User: What chemical problem does this site pose? The target is an O-methyltransferase domain-containing protein from Parafrankia sp. EUN1f, and the binder is a 64-residue minibinder.

Target: MLAGVNTTEAVVAASMLNELFHPDAQTAVQWLKILRDTLPDRVLVVVDYYGVLGHSPEPPPRRALHDWIQAISSQGIPPPDLDAWESVYHEAGCELLHAVEDSQAGVFIHFIRLTAADRASTGLQ

Starting binder: MSIEEVLEMLAKFLKKSKDVVGAYIILDDNALRVDMRDGSTKLLVLRPDPEHKVFIITIFELEN

The two are predicted to dock like this:
């Protein structure tokens, strides 16, 4: 057992949200709301990637192939950039705190606060 | 993704932070040791939450 001086909890959603954009982003939004209600005010660490198929005129071939396979498997194509992902988080009532990106690989880590619904609506914390 | 794959990805991204001196996987404990530039150490311990298809990280703040 680790004898920590101080502890907190966070949640990691690794390579799973990208599958929740079928038939549209509402699937992801609803999942985020459920997680927020289950684990309010925790930091969610989203480890995922930006979609390219249908968003770029000449996407990198391996990323386009992955998106194509995911699309025909009814998993959708994830949003293409930070602003699009932030819109999903915002629709779920969550707050994007920070993003770390690897532009060449098209992957990211996003840090999200799962803002409790009652506190978000009142503005009081 | 497996716990090992998550730990590897977290370590890779944390190493890009200017506040991090190093990030070292402790696979036997499903953990990542993060040495901060201010001399402090954080220990991130992962466990699965299959109900929500996520991993829970417990972050221990250790003194140097």
């Amino acid at each position: 057992m680790l004898a920590g001086v101080n502890t907190t909890e966070a949640v990691v959603a690794a390579s799973m949200l990208n599958e929740l954009f079928h038939p549209d982003a509402q699937t992801a939004v609803q999942w985020l709301k459920i997680l927020r209600d289950t684990l309010p005010d925790r930091v969610l660490v989203v480890v995922d990637y930006y979609g390219v198929l249908g968003h770029s005129p000449e996407p990198p071939p391996r990323r386009a192939l992955h998106d194509w396979i995911q699309a025909i498997s009814s998993q959708g194509i994830p949003p293409p950039d930070l602003d699009a992902w932030e819109s999903v988080y915002h629709e779920a009532g969550c707050e994007l705190l920070h993003a770390v990106e690897d532009s060449q690989a098209g992957v990211f880590i996003h840090f999200i606060r799962l803002t409790a619904a009652d506190r978000a609506s009142t503005g009081l914390q | 993704m497996s716990i090992e794959e998550v730990l590897e990805m977290l370590a890779k991204f944390l190493k890009k932070s200017k506040d991090v001196v190093g990030a070292y996987i402790i696979l036997d404990d499903n953990a990542l040791r993060v040495d901060m530039r201010d001399g402090s150490t954080k220990l991130l311990v992962l466990r699965p939450d299959p109900e929500h298809k996520v991993f829970i990280i417990t972050i221990f703040e250790l003194e140097n």

Reply: The site combines a strand edge, which needs backbone hydrogen bonds, with a largely nonpolar surface bordered by acidic residues. The binder's fourth strand pairs with the target's T8, A10 and V12, while its first helix lies against the target's V47, V100 and I109. All structures here are computed, as is every verdict on whether binding rises, falls or holds.

User: What does I57M do to binding?

Reply: Predicted binding becomes stronger, making this the current lead. Like isoleucine, methionine in this fourth-strand position hydrogen-bonds through its backbone to the target's A10 and touches A10 and V12. Its flexible, unbranched chain may fit that nonpolar surface better. The binder's M9 also gains contact with the target's V107.

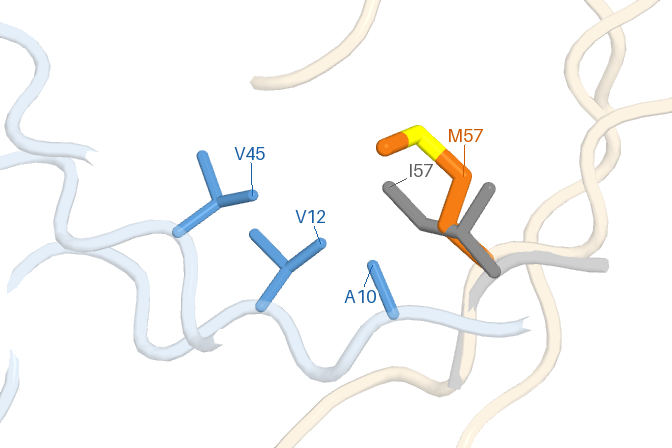
I57M beside the target's A10, V12 and V45, with the old side chain gray, the new one orange and target residues blue. Each close-up shows one of several predicted models, with close polar atoms joined by dashes; the text follows the consensus of the predictions, so the two can differ.

User: Which way does binding move with F55A+F60L?

Reply: Downward, in the prediction. On the fourth strand, A55 keeps the backbone bond to the target's V12, but L60 touches only the target's T7, where phenylalanine also reaches V5. The binder's R47 loses its salt bridge to the target's E9. Removing either ring could be responsible.

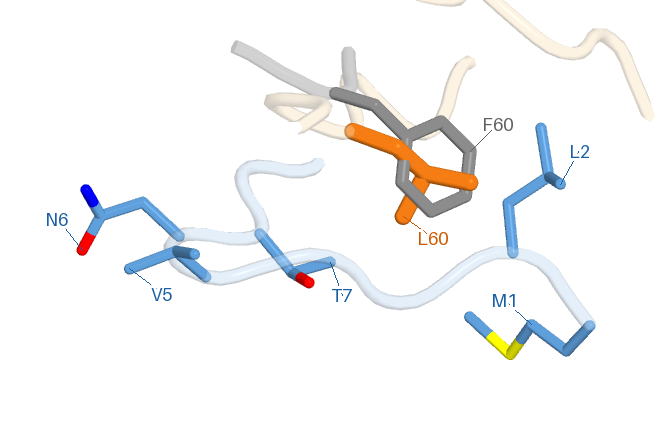
F60L with the target's V5, N6 and T7.

User: Is F13A+I59L+E63R worse than the current lead?

Reply: Yes, it is predicted to be worse, and has no reliable placement. In the lead, helix residue F13 covers the target's V100, E101, D102 and I109, I59 pairs with its T8, and tail residue E63 skims its G4. Alanine would leave much of that first patch uncovered, though the effects cannot be separated.

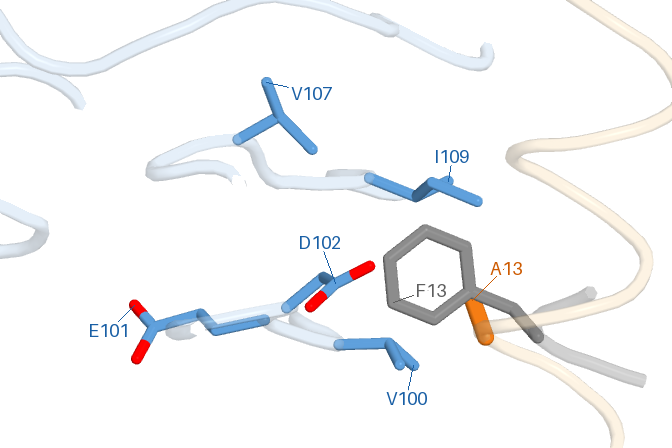
F13A with the target's V100, E101, D102 and I109.

User: What follows from F13V+M57F+E61Q?

Reply: Predicted binding becomes much weaker, with no dependable model of the complex. Valine shortens the helix contact at 13, phenylalanine puts a rigid ring by the target's A10 and V12, and glutamine replaces a residue whose backbone bonds to the target's N6. Any of them may contribute.

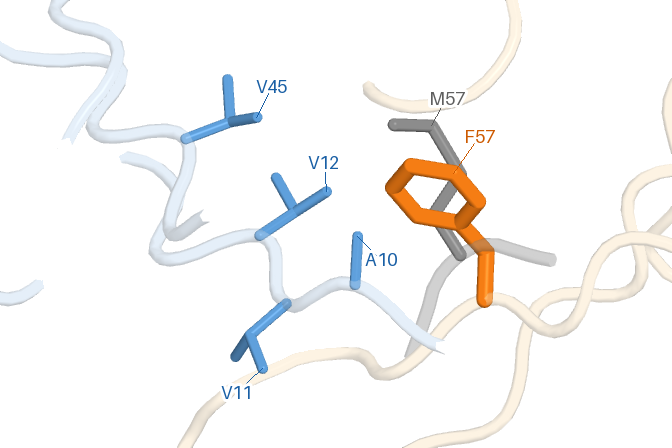
M57F with the target's A10, V12 and V45.

User: In which direction does L10W take binding?

Reply: Sharply downward, by prediction, leaving the binder's position uncertain. L10, on the first helix, only grazes the target's I109, yet this single mutation is enough. There is probably no room for tryptophan's large ring system.

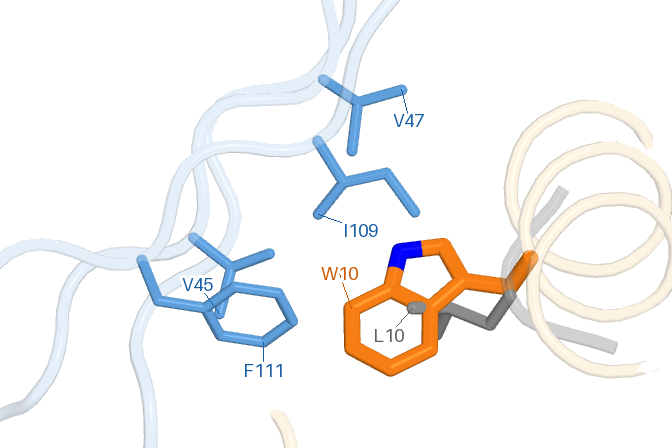
L10W with the target's V45, V47, I109 and F111.

User: Is K42L+E61R worse?

Reply: No, it is predicted to be better and becomes the current lead. Position 42, on the third strand, has no lasting target contact with either residue, and R61 keeps glutamate's backbone bond to the target's N6. The contacts do not explain the gain.

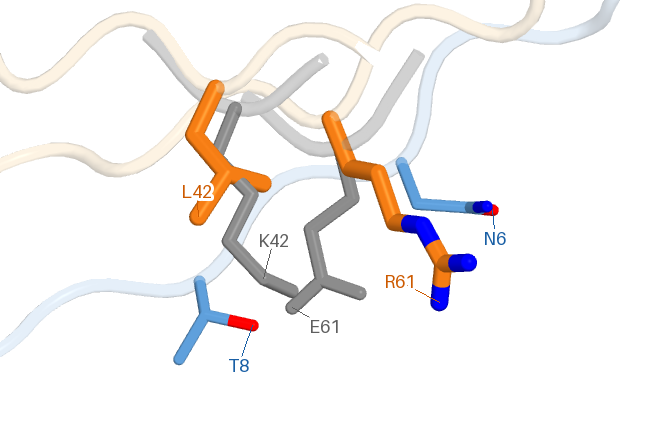
E61R and K42L, with the target's N6 and T8.

User: How does K53R+M57K+L62Y affect binding?

Reply: Predicted binding becomes much weaker, and the complex cannot be modelled with confidence. In the lead, loop residues K53 and L62 respectively brush the target's M16 and rest on its V5. Lysine at 57 would bring a charge against the target's nonpolar A10 and V12, a plausible but unisolated cause.

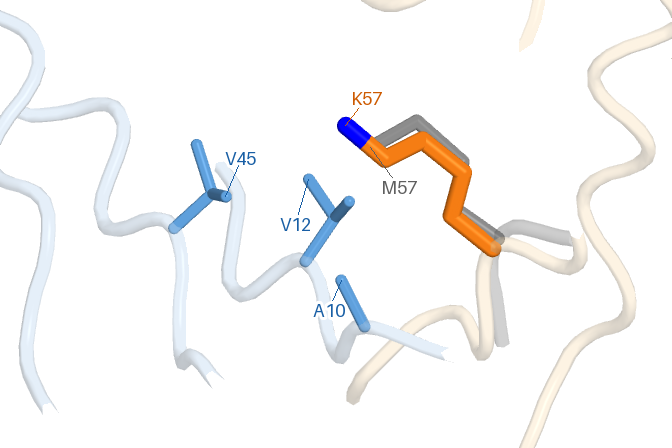
M57K with the target's A10, V12 and V45.

User: Does F13Y+H52F+E63P move binding up or down?

Reply: Up, in the prediction, so it becomes the current lead. In the binder's loop, H52 touches the target's L35, whereas F52 reaches W31, I34, L35 and T38, a mostly nonpolar helical surface that should suit phenylalanine. Y13 keeps the target's V100 and trades E101 and I109 for F111. P63, like glutamate, only skims the target's G4. The credit belongs to the combination.

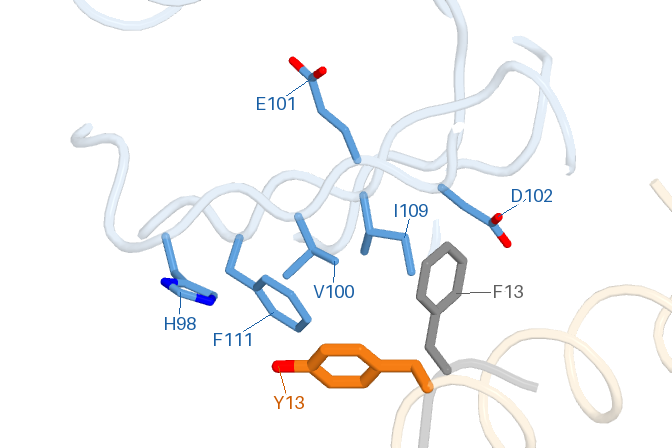
F13Y with the target's V100, E101, I109 and F111.

User: Does R47K bind worse?

Reply: No, predicted binding is about equivalent, and the lead keeps arginine. Lysine on the third strand loses the salt bridge to the target's E9, suggesting that this pairing contributes little.

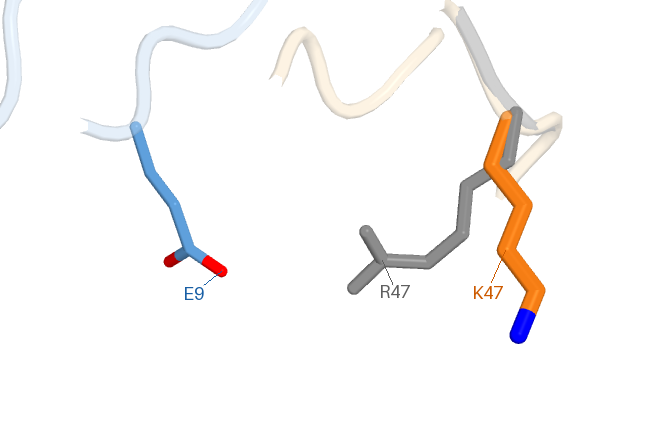
R47K with the target's E9.

User: What is the effect of Y13L+K16F?

Reply: Predicted binding becomes stronger, giving a new current lead. L13 leaves the target's V100 and F111 for V107, F108 and I109. F16 lies against the target's E101 and D102, where lysine has no steady contact.

The helix seems to reseat, perhaps fitting the nonpolar surface more closely. The binder's V6 gains the target's A14, and its L10 and L14 gain I109. Meanwhile, the binder's M1, M9 and F52 lose the target's V47, I109 and W31, respectively.

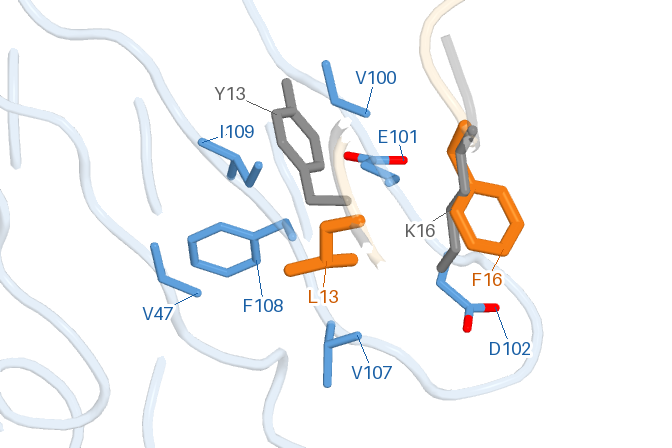
Y13L and K16F with the target's E101, D102, V107, F108 and I109, the old binder laid onto the new pose.

User: Which direction does binding take with M1P+L14Y+T58R?

Reply: Predicted binding deteriorates. At the binder's start, proline keeps the target's A14 but loses S15, and on the helix Y14 gives up leucine's contact with the target's I109. On the fourth strand, R58 forms a salt bridge with the target's E9, which threonine only brushes, but that apparently cannot compensate.

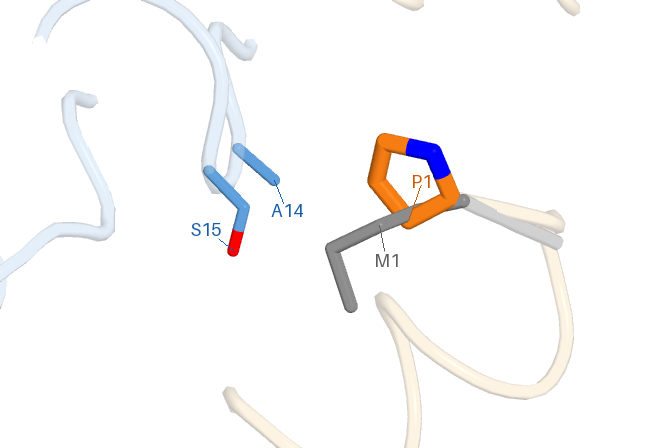
M1P with the target's A14 and S15.

User: Is L10N+F52Y worse than the current lead?

Reply: Yes, it is predicted to be far worse. L10 sits against the target's I109, while N10 only grazes V45, V47 and I109. F52's contact with the target's T38 becomes a light touch on W31 and T38. Both mutations add polar groups near nonpolar surfaces, which may be costly, but their shares are unknown.

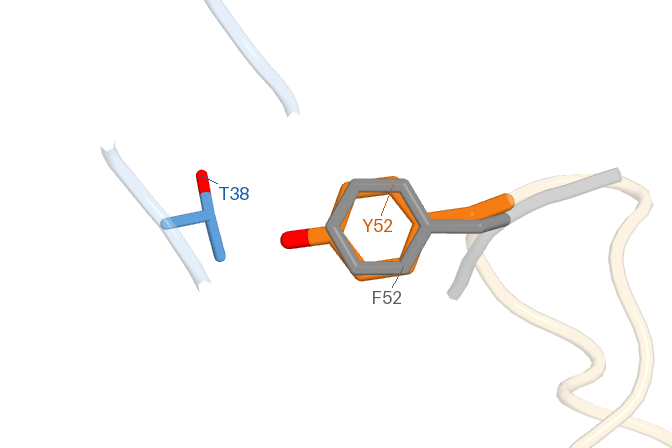
F52Y with the target's T38.

User: What happens with L46F+F55A?

Reply: Predicted binding becomes weaker. Third-strand position 46 just brushes the target's V12 either way, and A55 retains its backbone bond to V12. The binder's L10 gains the target's V47, while its V6 loses A14. These shifts explain little, but both designs containing F55A fare worse, so that ring may support the binder's fold.

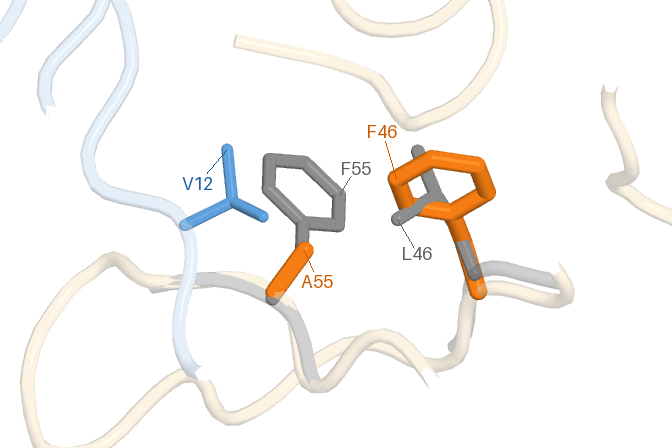
F55A and L46F with the target's V12.

User: Which way does L14Y alone move binding?

Reply: Downward, according to the prediction. Tyrosine loses leucine's contact with the target's I109. The binder's V6, L10 and L13 also lose the target's A14, I109 and V107, respectively, although its M9, F52 and I56 gain I109, W31 and V11. The bulkier ring probably unsettles the helix's placement.

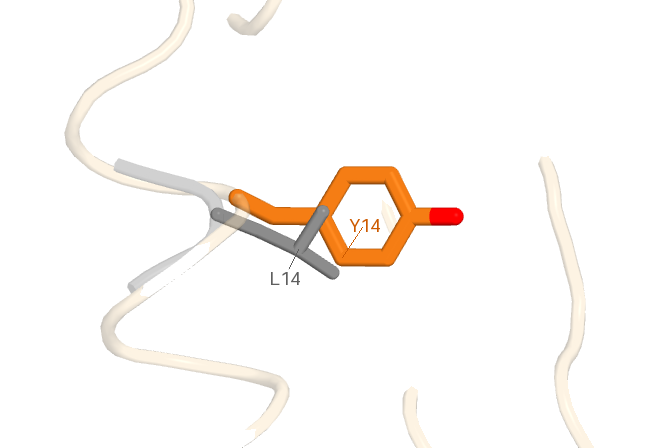
L14Y, with the old binder laid onto the new pose and no target residue close enough to draw.

User: Is L13M+R61L worse?

Reply: Yes, it is predicted to be worse. M13 keeps the target's V107, F108 and I109 and adds E101 and D102, but the binder's L10 loses I109. L61 preserves the backbone bond to the target's N6. The longer methionine may displace its neighbor, or losing arginine may matter.

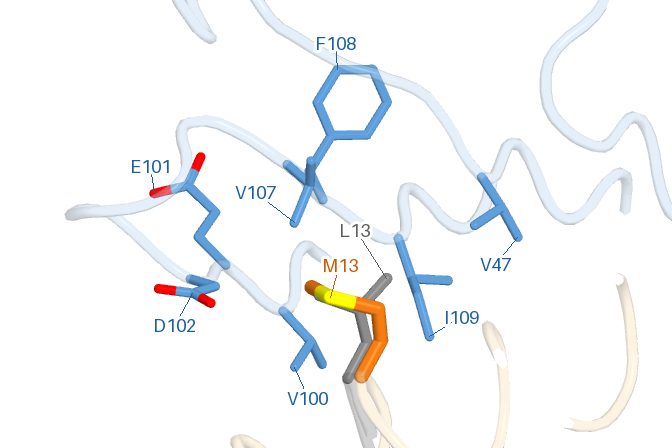
L13M with the target's E101, D102, V107, F108 and I109.

User: What consequence does K12Y have?

Reply: Predicted binding is essentially unchanged, so the lead stays. Tyrosine on the helix touches and hydrogen-bonds to the target's D102, where lysine has no stable contact. That bond may merely replace one with water.

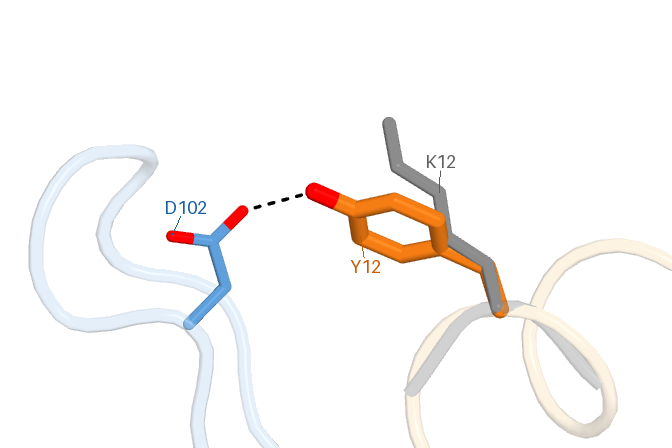
K12Y with the target's D102.

User: Which design is best overall?

Reply: The one carrying F13L+K16F+K42L+H52F+M57 in place of I57+E61R+E63P is predicted to bind far better than the start, with a confidently modelled interface.

Final binder: MSIEEVLEMLAKLLKFSKDVVGAYIILDDNALRVDMRDGSTLLLVLRPDPEFKVFIMTIFRLPN

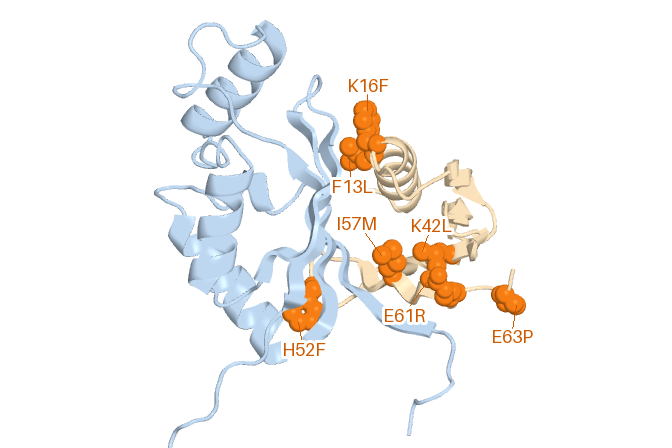
The whole final complex, with the target pale blue, the binder pale orange and side chains that differ from the start as orange spheres.

User: What does this target want from a binder?

Reply: The predictions favor a strand whose backbone at binder positions 55, 57, 59 and 61 pairs with the target's V12, A10, T8 and N6. Methionine is preferred to isoleucine at 57. On the helix, they favor leucines at 10, 13 and 14 around the target's I109, with F16 against its E101 and D102. In the loop, nonpolar F52 and V54 meet the target's T38 and its V11–A13 stretch. Support for L13, F16, F52 and R61 comes only from combinations.

They disfavor tryptophan at 10 and tyrosine at 14. Less certainly, they argue against small residues at 13 or 55, polar replacements at 10 or 52, and a ring or charge at 57. Polar side-chain bonds to the target's E9 or D102 bring little predicted benefit compared with a well-fitted nonpolar surface.